A binder for this site on a transposase DDE domain-containing protein from Lachnospiraceae faced a mixed chemical problem. Hydrophobic side chains on a helix and its adjoining loop lay among acidic, basic and polar groups, and had to be covered without stranding those neighbours away from water. The binder was a nanobody, varied one substitution at a time, with each variant compared against the best so far, the working design. No experiment stood behind the structures or the binding outcomes; all were computed predictions.

Target sequence: MRQRAPKLDKHVDKDVVLCSTTNRRVSNHTTDILLQDAIPFTKNWKRIPFYKREEYRGADQICVFSINRNLYGRARRSISQLDRMDRNRLLLNVI

Starting nanobody: EVQLVESGGGLVQPGRSLTLSCAASGFTSSNTFYGWYRQAPGKQRELVAAITPTGTLYADSVKGRFTISRDNAKNSIYLQMNSLRPEDTALYYCAAIDVIKPEGFYWGQGTQVTVSS

Here is the predicted structure of the unmutated complex.
């Protein structure tokens, strides 16, 4: 009998941005900590428009992490476990 | 349609080994990560092992005893559990995580591992 894997959250239209970073290693460490704490998230690399790249020290892409709004507090506590060097390279979305 | 089916759980004595298997179907994205989580009665679900962008990730409590692996040809994920302890008793879930999709975290039904004398 074929069975569908259950989804963790069915109401994702209330996602909020948690944080972003242009640093690939920081994005990977952020992924690891959210997985470690079993926090559902999305991760998307977005292109930075040419006229904005000076604001990001010449980077051409930024990785944006989003989570369900209901998990924002838990997710904030989770990423606070990153070491100081990683946290310094993370753009936190305070809501 | 996506599916995750765990197998291989059981009742074993401390110090013994088990291999858990997870058949994963319907996951075609290269952005899908796989892992094993566990939940003991009265405790929060915790990561056991995952295959991540940085390699493999293990909970501190299982390092050196458990090994996660994946067979891409069989679409299967394995957890080799050696030197089992009573503290490893839990319901073990296979997880597939497509980090691009808003609803991209999926769990299986779980397989019970009980470590007792």
């Amino acid at each position: 009998m074929r069975q569908r894997a259950p989804k963790l959250d069915k109401h994702v239209d209330k996602d909020v941005v948690l944080c972003s970073t242009t640093n690939r290693r920081v994005s990977n460490h952020t992924t690891d900590i959210l997985l470690q704490d079993a926090i559902p998230f999305t991760k998307n690399w977005k292109r930075i428009p040419f006229y904005k790249r000076e604001e990001y020290r010449g980077a051409d892409q930024i990785c944006v992490f989003s989570i369900n709004r209901n998990l924002y507090g838990r997710a904030r506590r989770s990423i606070s476990q990153l070491d100081r060097m990683d946290r310094n390279r993370l753009l936190l979305n305070v809501i | 349609e996506v599916q995750l089916v765990e197998s291989g759980g059981g009742l074993v004595q401390p110090g013994r080994s088990l291999t858990l298997s997870c058949a994963a179907s319907g996951f075609t994205s290269s952005n899908t990560f796989y892992g094993w989580y566990r939940q003991a009665p009265g405790k929060q679900r915790e990561l056991v092992a995952a295959i991540t962008p940085t390699g493999t990730l293990y909970a501190d409590s299982v390092k050196g005893r458990f090994t996660i692996s994946r067979d891409n040809a069989k679409n299967s994920i394995y957890l080799q559990m050696n030197s089992l302890r009573p503290e490893d008793t839990a319901l073990y879930y296979c997880a597939a995580i497509d980090v691009i999709k808003p609803e991209g975290f999926y769990w299986g039904q779980g397989t019970q591992v009980t470590v007792s004398s």

Residues were numbered sequentially along each chain, rather than by an antibody scheme.

## Step 1: Ile100Gly

With Ile100Gly in CDR3, the variant was predicted to match the starting design as a binder. Isoleucine had only grazed target Thr42, Lys43 and Asn44, and glycine still brushed the latter two, so little contact was at stake. The substitution was not kept.

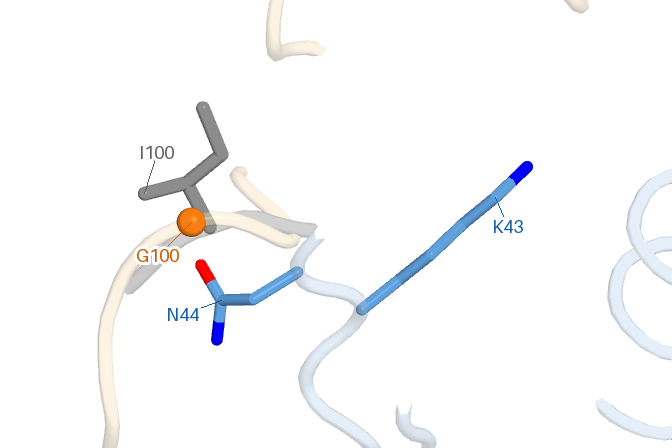
Ile100Gly beside target Lys43 and Asn44, with the old side chain gray, the new one orange and target residues blue. Only one of the repeated predictions is pictured each time, with dashes for its possible hydrogen bonds; the text counts only contacts that most of the models share.

## Step 2: Pro102Ile

Bearing Pro102Ile in CDR3, the nanobody bound with about the same predicted strength. Isoleucine rested against target Asp15 and Thr42, which proline had scarcely reached, but hydrocarbon against these polar residues apparently earned little. Proline stayed.

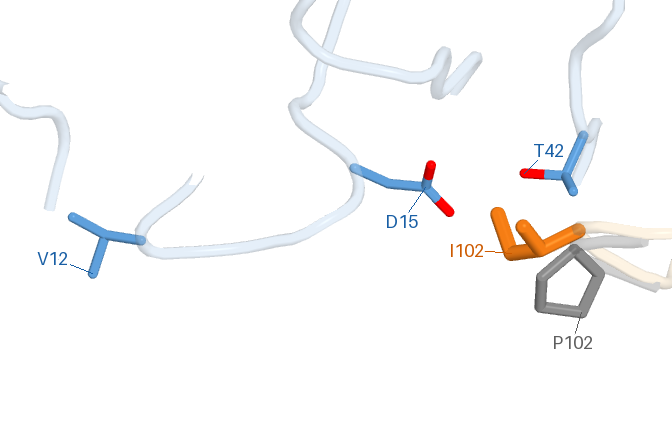
Pro102Ile with target Val12, Asp15 and Thr42.

## Step 3: Glu103Asp

With Glu103Asp in CDR3, the modelled association seemed to hold. The shorter acid lost the salt bridge to target Lys7, although it lay against that residue and His11. The bridge therefore appeared dispensable, and the working design was unchanged.

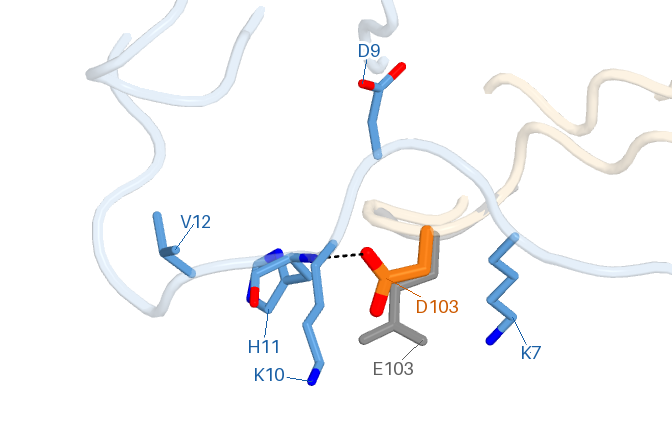
Glu103Asp with target Lys7, Asp9 and His11.

## Step 4: Leu57Glu

Leu57Glu in CDR2 left the working design by far the better predicted binder. Leucine had leaned on target Asp32, whereas the variant could not be placed reliably on the target. Repulsion between neighbouring carboxylates was a plausible cause.

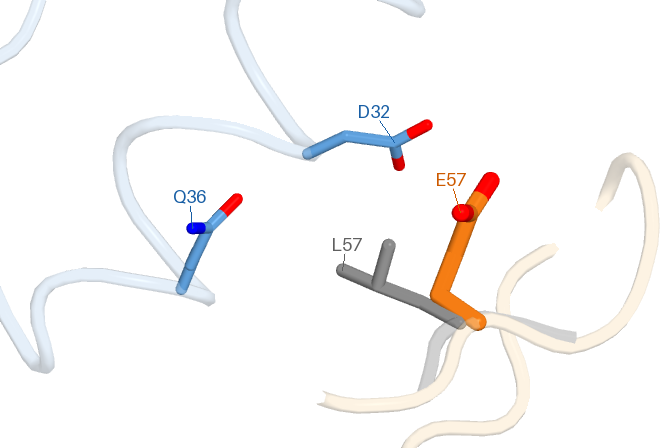
Leu57Glu laid onto the earlier design's pose, near target Asp32 and Gln36.

## Step 5: Ile100Leu

Carrying Ile100Leu, the nanobody bound with essentially unchanged computed strength. Leucine skimmed target Thr42, Lys43 and Asn44 as its isomer had. The pose shifted and binder Phe105 left target Phe41, at no evident cost. Isoleucine remained.

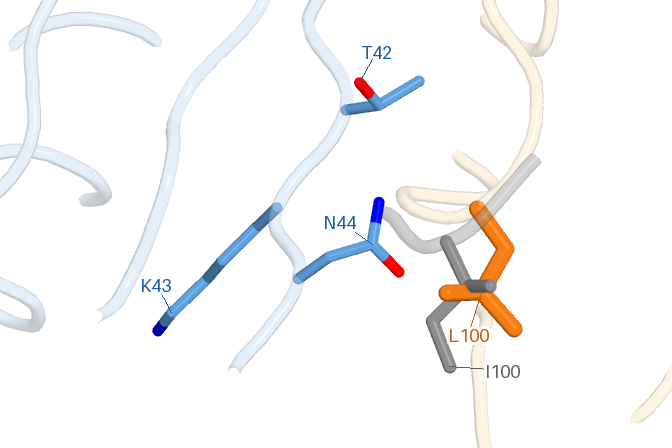
Ile100Leu with target Thr42, Lys43 and Asn44.

## Step 6: Ile100Trp

With Ile100Trp, the predicted association deteriorated. The indole made the same glancing contacts as isoleucine, while framework Arg45 of the binder reached target Leu8. These contacts did not explain the decline, though the loop may have accommodated the bulk poorly.

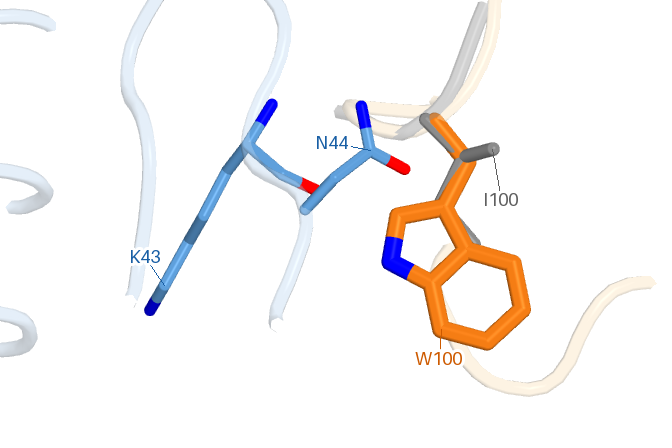
Ile100Trp with target Lys43 and Asn44.

## Step 7: Phe105Asn

After Phe105Asn in CDR3, the variant fell far behind the working design in predicted binding. Phenylalanine had covered target Leu35, Ile39, Pro40 and Phe41; with asparagine, no dependable pose emerged. A small polar amide presumably could not replace a ring on this hydrophobic patch.

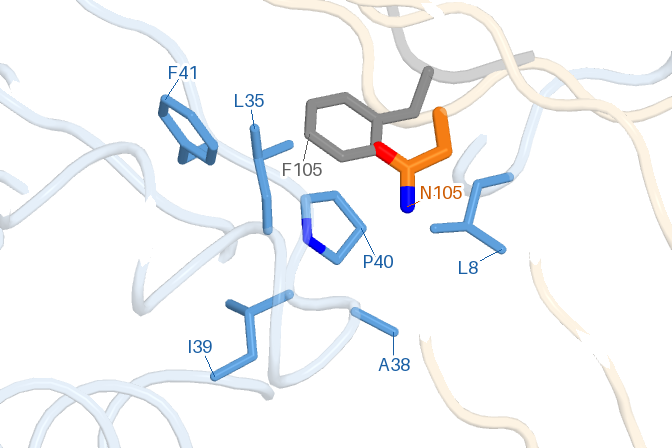
Phe105Asn laid onto the earlier design's pose, near target Leu35, Ile39, Pro40 and Phe41.

## Step 8: Glu103Ala

Bearing Glu103Ala, the nanobody was predicted to bind far more strongly, and it became the working design. Alanine gave up the salt bridge to target Lys7 and merely brushed Asp9 and His11. Binder Phe105, however, gained a backbone-to-backbone hydrogen bond with target Asp9 and traded target Phe41 for Ala38, while binder Ile97 moved from target Leu35 to Pro40. Removing the acid, which shortening it had not done, perhaps let CDR3 settle beside the acidic Asp9.

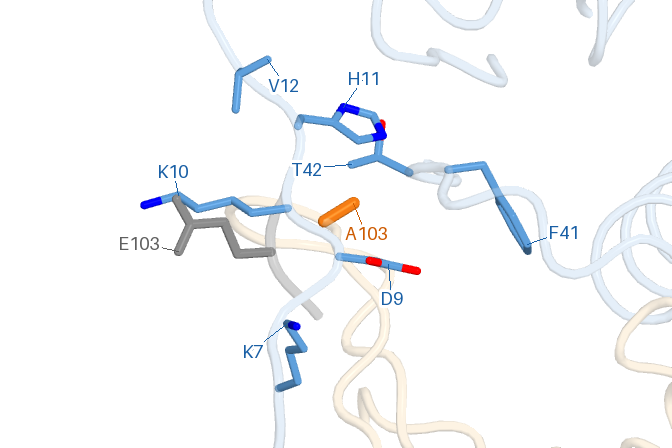
Glu103Ala with target Lys7, Asp9 and His11.

## Step 9: Ile100Gly

With Ile100Gly now added to Glu103Ala, the modelled association improved, and both substitutions were carried forward. Glycine itself only grazed target Lys43 and Asn44, but binder Thr52, Thr54 and Leu57 gained packing against target Leu35, Asp32 and Gln36, respectively. A more flexible CDR3 may have helped CDR2 seat. The same substitution had been neutral in step 1, so its value depended on the surrounding sequence.

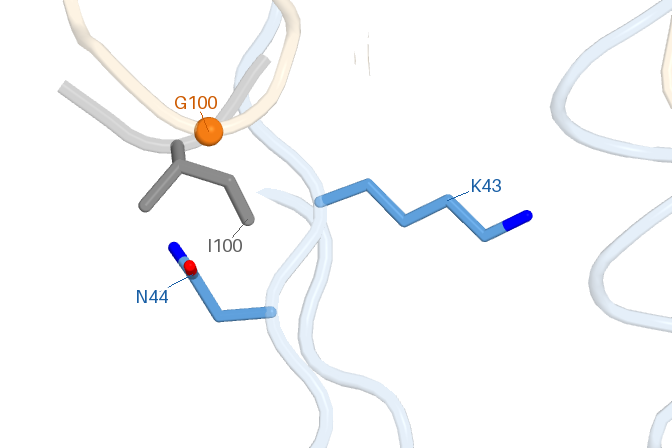
Ile100Gly in the Ala103 design, with target Lys43 and Asn44.

## Step 10: Phe33Gln

Phe33Gln in CDR1 left the working design far ahead as a predicted binder. The ring had lain across Thr31 and Leu35 of the target helix, and the glutamine variant found no convincing placement. A flexible polar side chain probably covered that surface poorly.

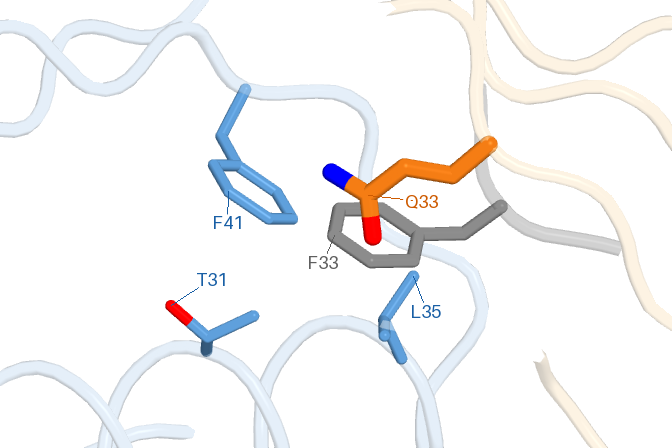
Phe33Gln with target Thr31, Leu35 and Phe41.

## Step 11: Thr52Asp

Carrying Thr52Asp in CDR2, the nanobody bound with similar predicted strength. Threonine had hydrogen-bonded to target Asp32 and touched Leu35, whereas aspartate held no lasting contact. The pose shifted, drawing binder Pro53 and Thr54 off target Asn28. The contacts did not explain this tolerance, and threonine stayed.

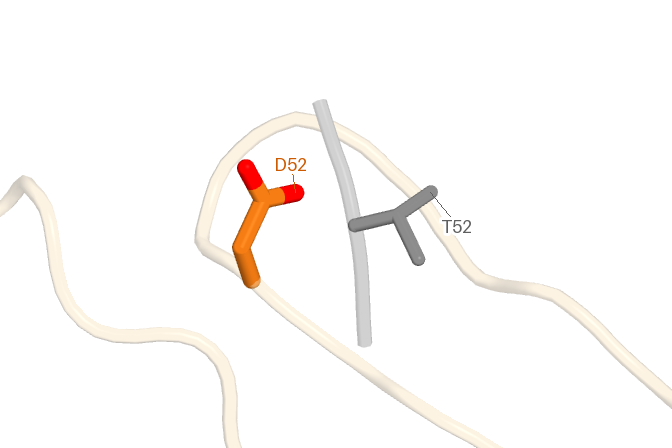
Thr52Asp with the old binder laid onto the new pose and no target residue close enough to draw.

## Step 12: Pro53Ile

With Pro53Ile in CDR2, the computed association weakened. Proline had fitted against target Asn28 and Thr31, but isoleucine only brushed Lys43, and binder Thr52 lost its hold on target Asp32 and Leu35. The rigid proline ring probably helped shape the loop to the helix.

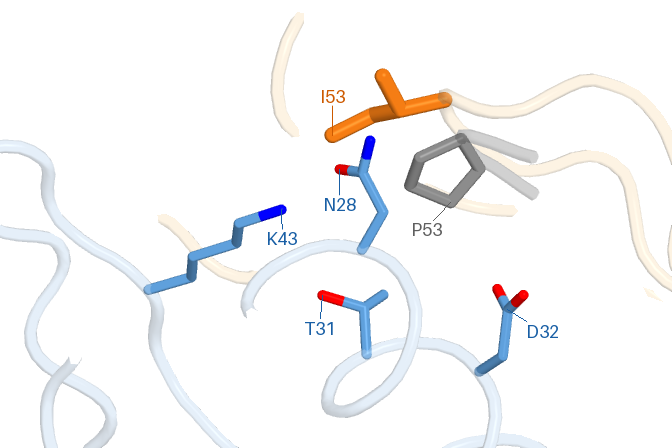
Pro53Ile with target Asn28, Thr31, Asp32 and Lys43.

## Step 13: Phe105Trp

With Phe105Trp, the variant was predicted to bind far less well than the working design. Tryptophan kept the contacts with target Leu35, Ala38, Ile39 and Pro40 and added Phe41. Yet binder Pro53 left target Asn28 and Thr31, and binder Thr52 lost packing against target Asp32. The larger ring may have levered CDR2 off the helix.

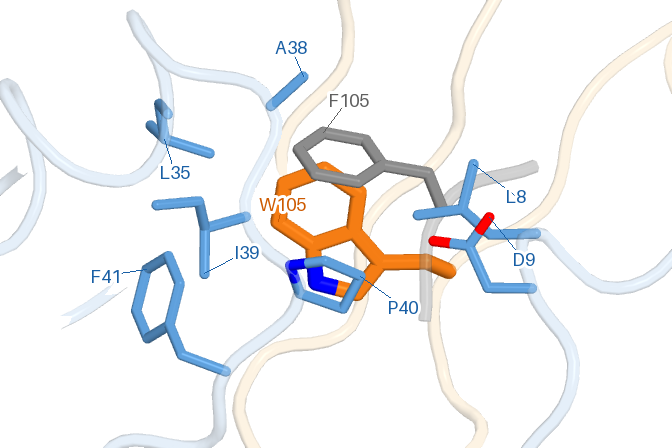
Phe105Trp with target Leu35, Ala38, Ile39, Pro40 and Phe41.

## Step 14: Pro102Ala

Bearing Pro102Ala, the nanobody was expected to bind less strongly. Proline by now rested on target Thr42, which alanine hardly reached. The pose shifted, and new contacts from binder Ala103 to target Pro40 and Phe41 did not compensate. Since isoleucine had been tolerated in the starting design, size may have mattered more than rigidity.

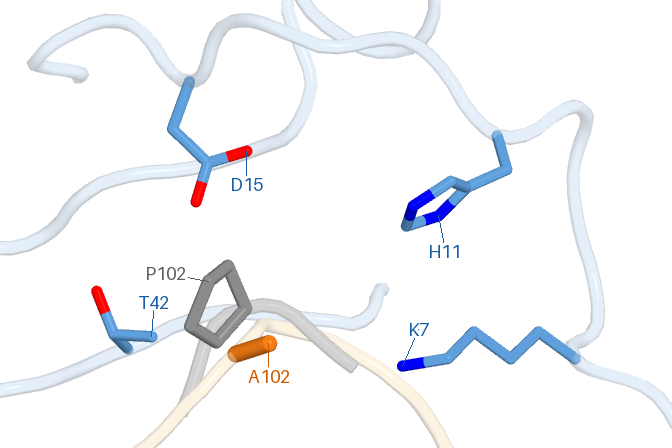
Pro102Ala with target Lys7, His11, Asp15 and Thr42.

## Step 15: Ala103Trp

With Ala103Trp, the predicted association deteriorated sharply. Alanine had skimmed target Leu8 and Asp9; tryptophan met Asp13 in a shifted pose. Binder Leu57 left target Gln36, and binder Ile97 slipped from target Pro40 back to Leu35. The position apparently needed a small residue as well as an uncharged one.

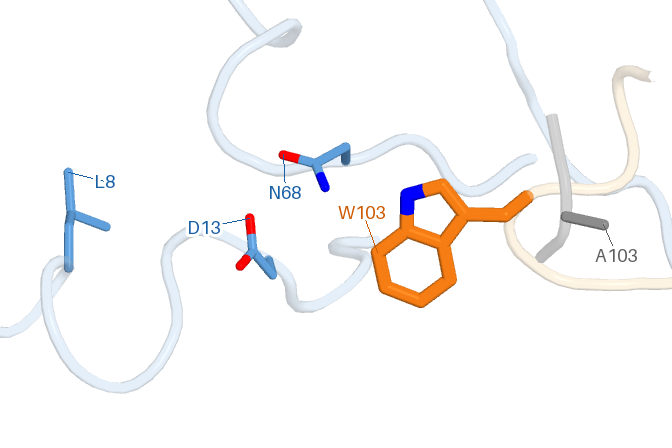
Ala103Trp with target Leu8, Asp13 and Asn68.

## Step 16: Tyr106Leu

Tyr106Leu in CDR3 roughly matched the working design in predicted binding. Leucine did not maintain tyrosine's contact with target Leu8, and binder Leu57 parted from target Gln36, suggesting that neither contact contributed much. Tyrosine was retained.

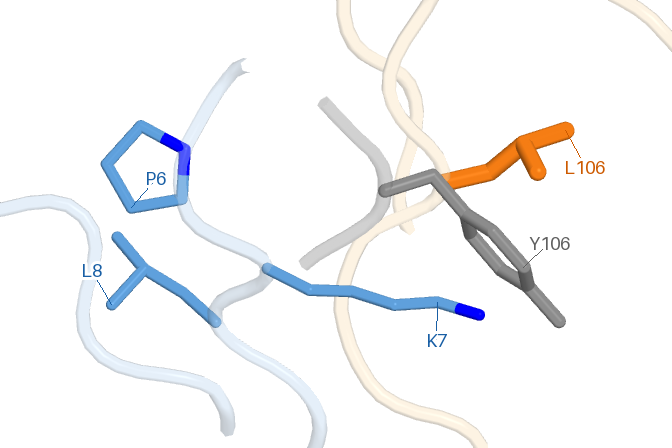
Tyr106Leu with target Pro6, Lys7 and Leu8.

## Step 17: Gly26Asp

Carrying Gly26Asp in CDR1, the nanobody was predicted to bind far less strongly. Neither residue touched the target consistently, yet binder Thr52 lost packing against target Asp32 and Leu35, and binder Pro53 left target Asn28. The effect was presumably indirect, since glycine permits backbone angles that other residues resist.

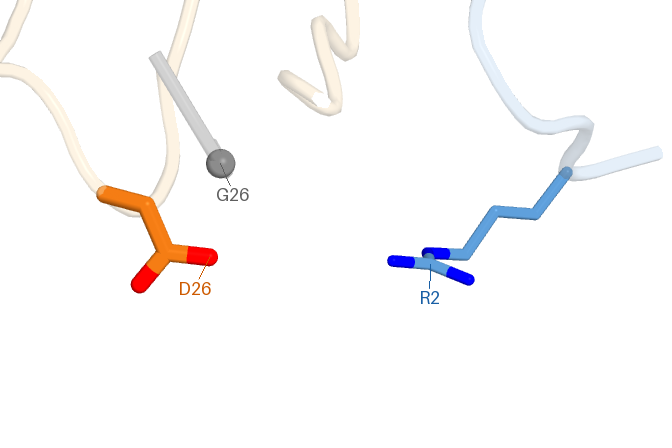
Gly26Asp with target Arg2.

## Step 18: Thr52Glu

With Thr52Glu, the modelled association seemed to hold. The hydrogen bond to target Asp32 gave way to a like charge near it, the pose shifted, and binder Pro53 left target Asn28 and Thr31. Binder Val99 gained target Thr42, but that hardly explained the tolerance. The substitution was not adopted.

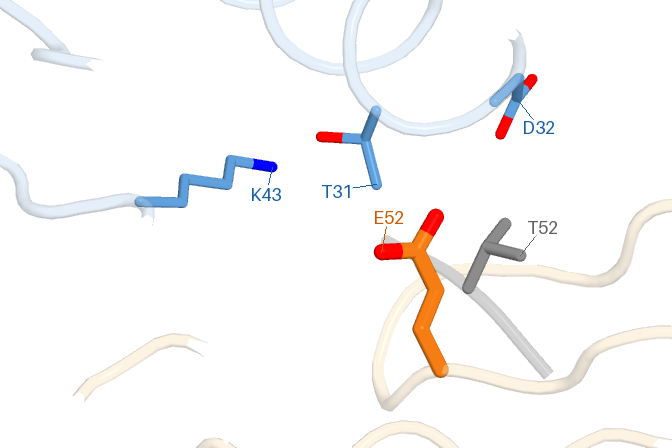
Thr52Glu with the old binder laid onto the new pose, near target Thr31, Asp32 and Lys43.

## Step 19: Tyr106Asp

Tyr106Asp gave a variant about level with the working design as a predicted binder. Contact with target Leu8 vanished, and in a shifted pose binder Thr52 let go of target Asp32 and Leu35. The result agreed with the earlier tolerance at both binder positions, and tyrosine stayed.

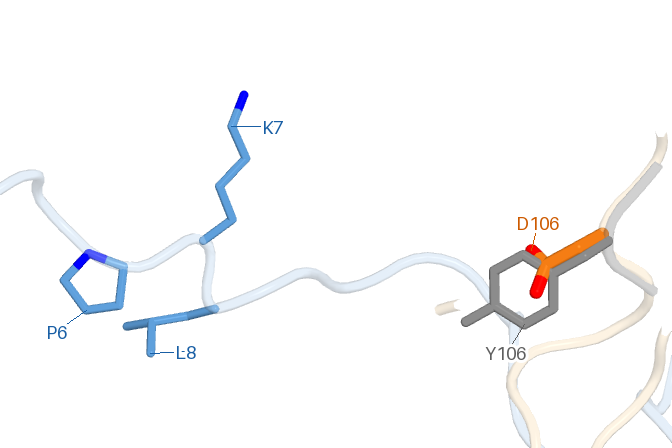
Tyr106Asp with target Pro6, Lys7 and Leu8.

## What the predictions favored

The best design overall carried Glu103Ala and Ile100Gly. It had a confidently modelled interface and was predicted to bind far better than the start.

Final nanobody: EVQLVESGGGLVQPGRSLTLSCAASGFTSSNTFYGWYRQAPGKQRELVAAITPTGTLYADSVKGRFTISRDNAKNSIYLQMNSLRPEDTALYYCAAIDVGKPAGFYWGQGTQVTVSS

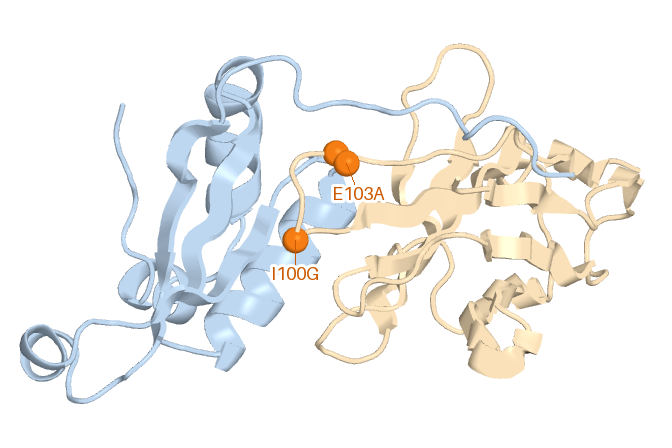
The final complex, with the target pale blue, the binder pale orange and the side chains that differ from the start as orange spheres.

The predictions favored a binder that covered the surface around target Leu35 with phenylalanines at positions 33 and 105. Binder Pro53 and Leu57 suited the target helix, and Pro102 the strand at target Thr42. Hydrogen bonds from binder Tyr37, Thr54 and Val99 to target Leu35, Asp32 and Lys43, respectively, also spanned the interface, although these positions were never varied.

In the binder's loops, the predictions preferred a small, uncharged residue at 103, glycine at 100 once that alanine was present, and glycine at 26. Positions 52 and 106 accepted the replacements tried. The changes they disfavored were polar amides in place of the phenylalanines, an acid at 26 or 57, isoleucine at 53, alanine at 102, and tryptophan at 100, 103 or 105, even where it added contact.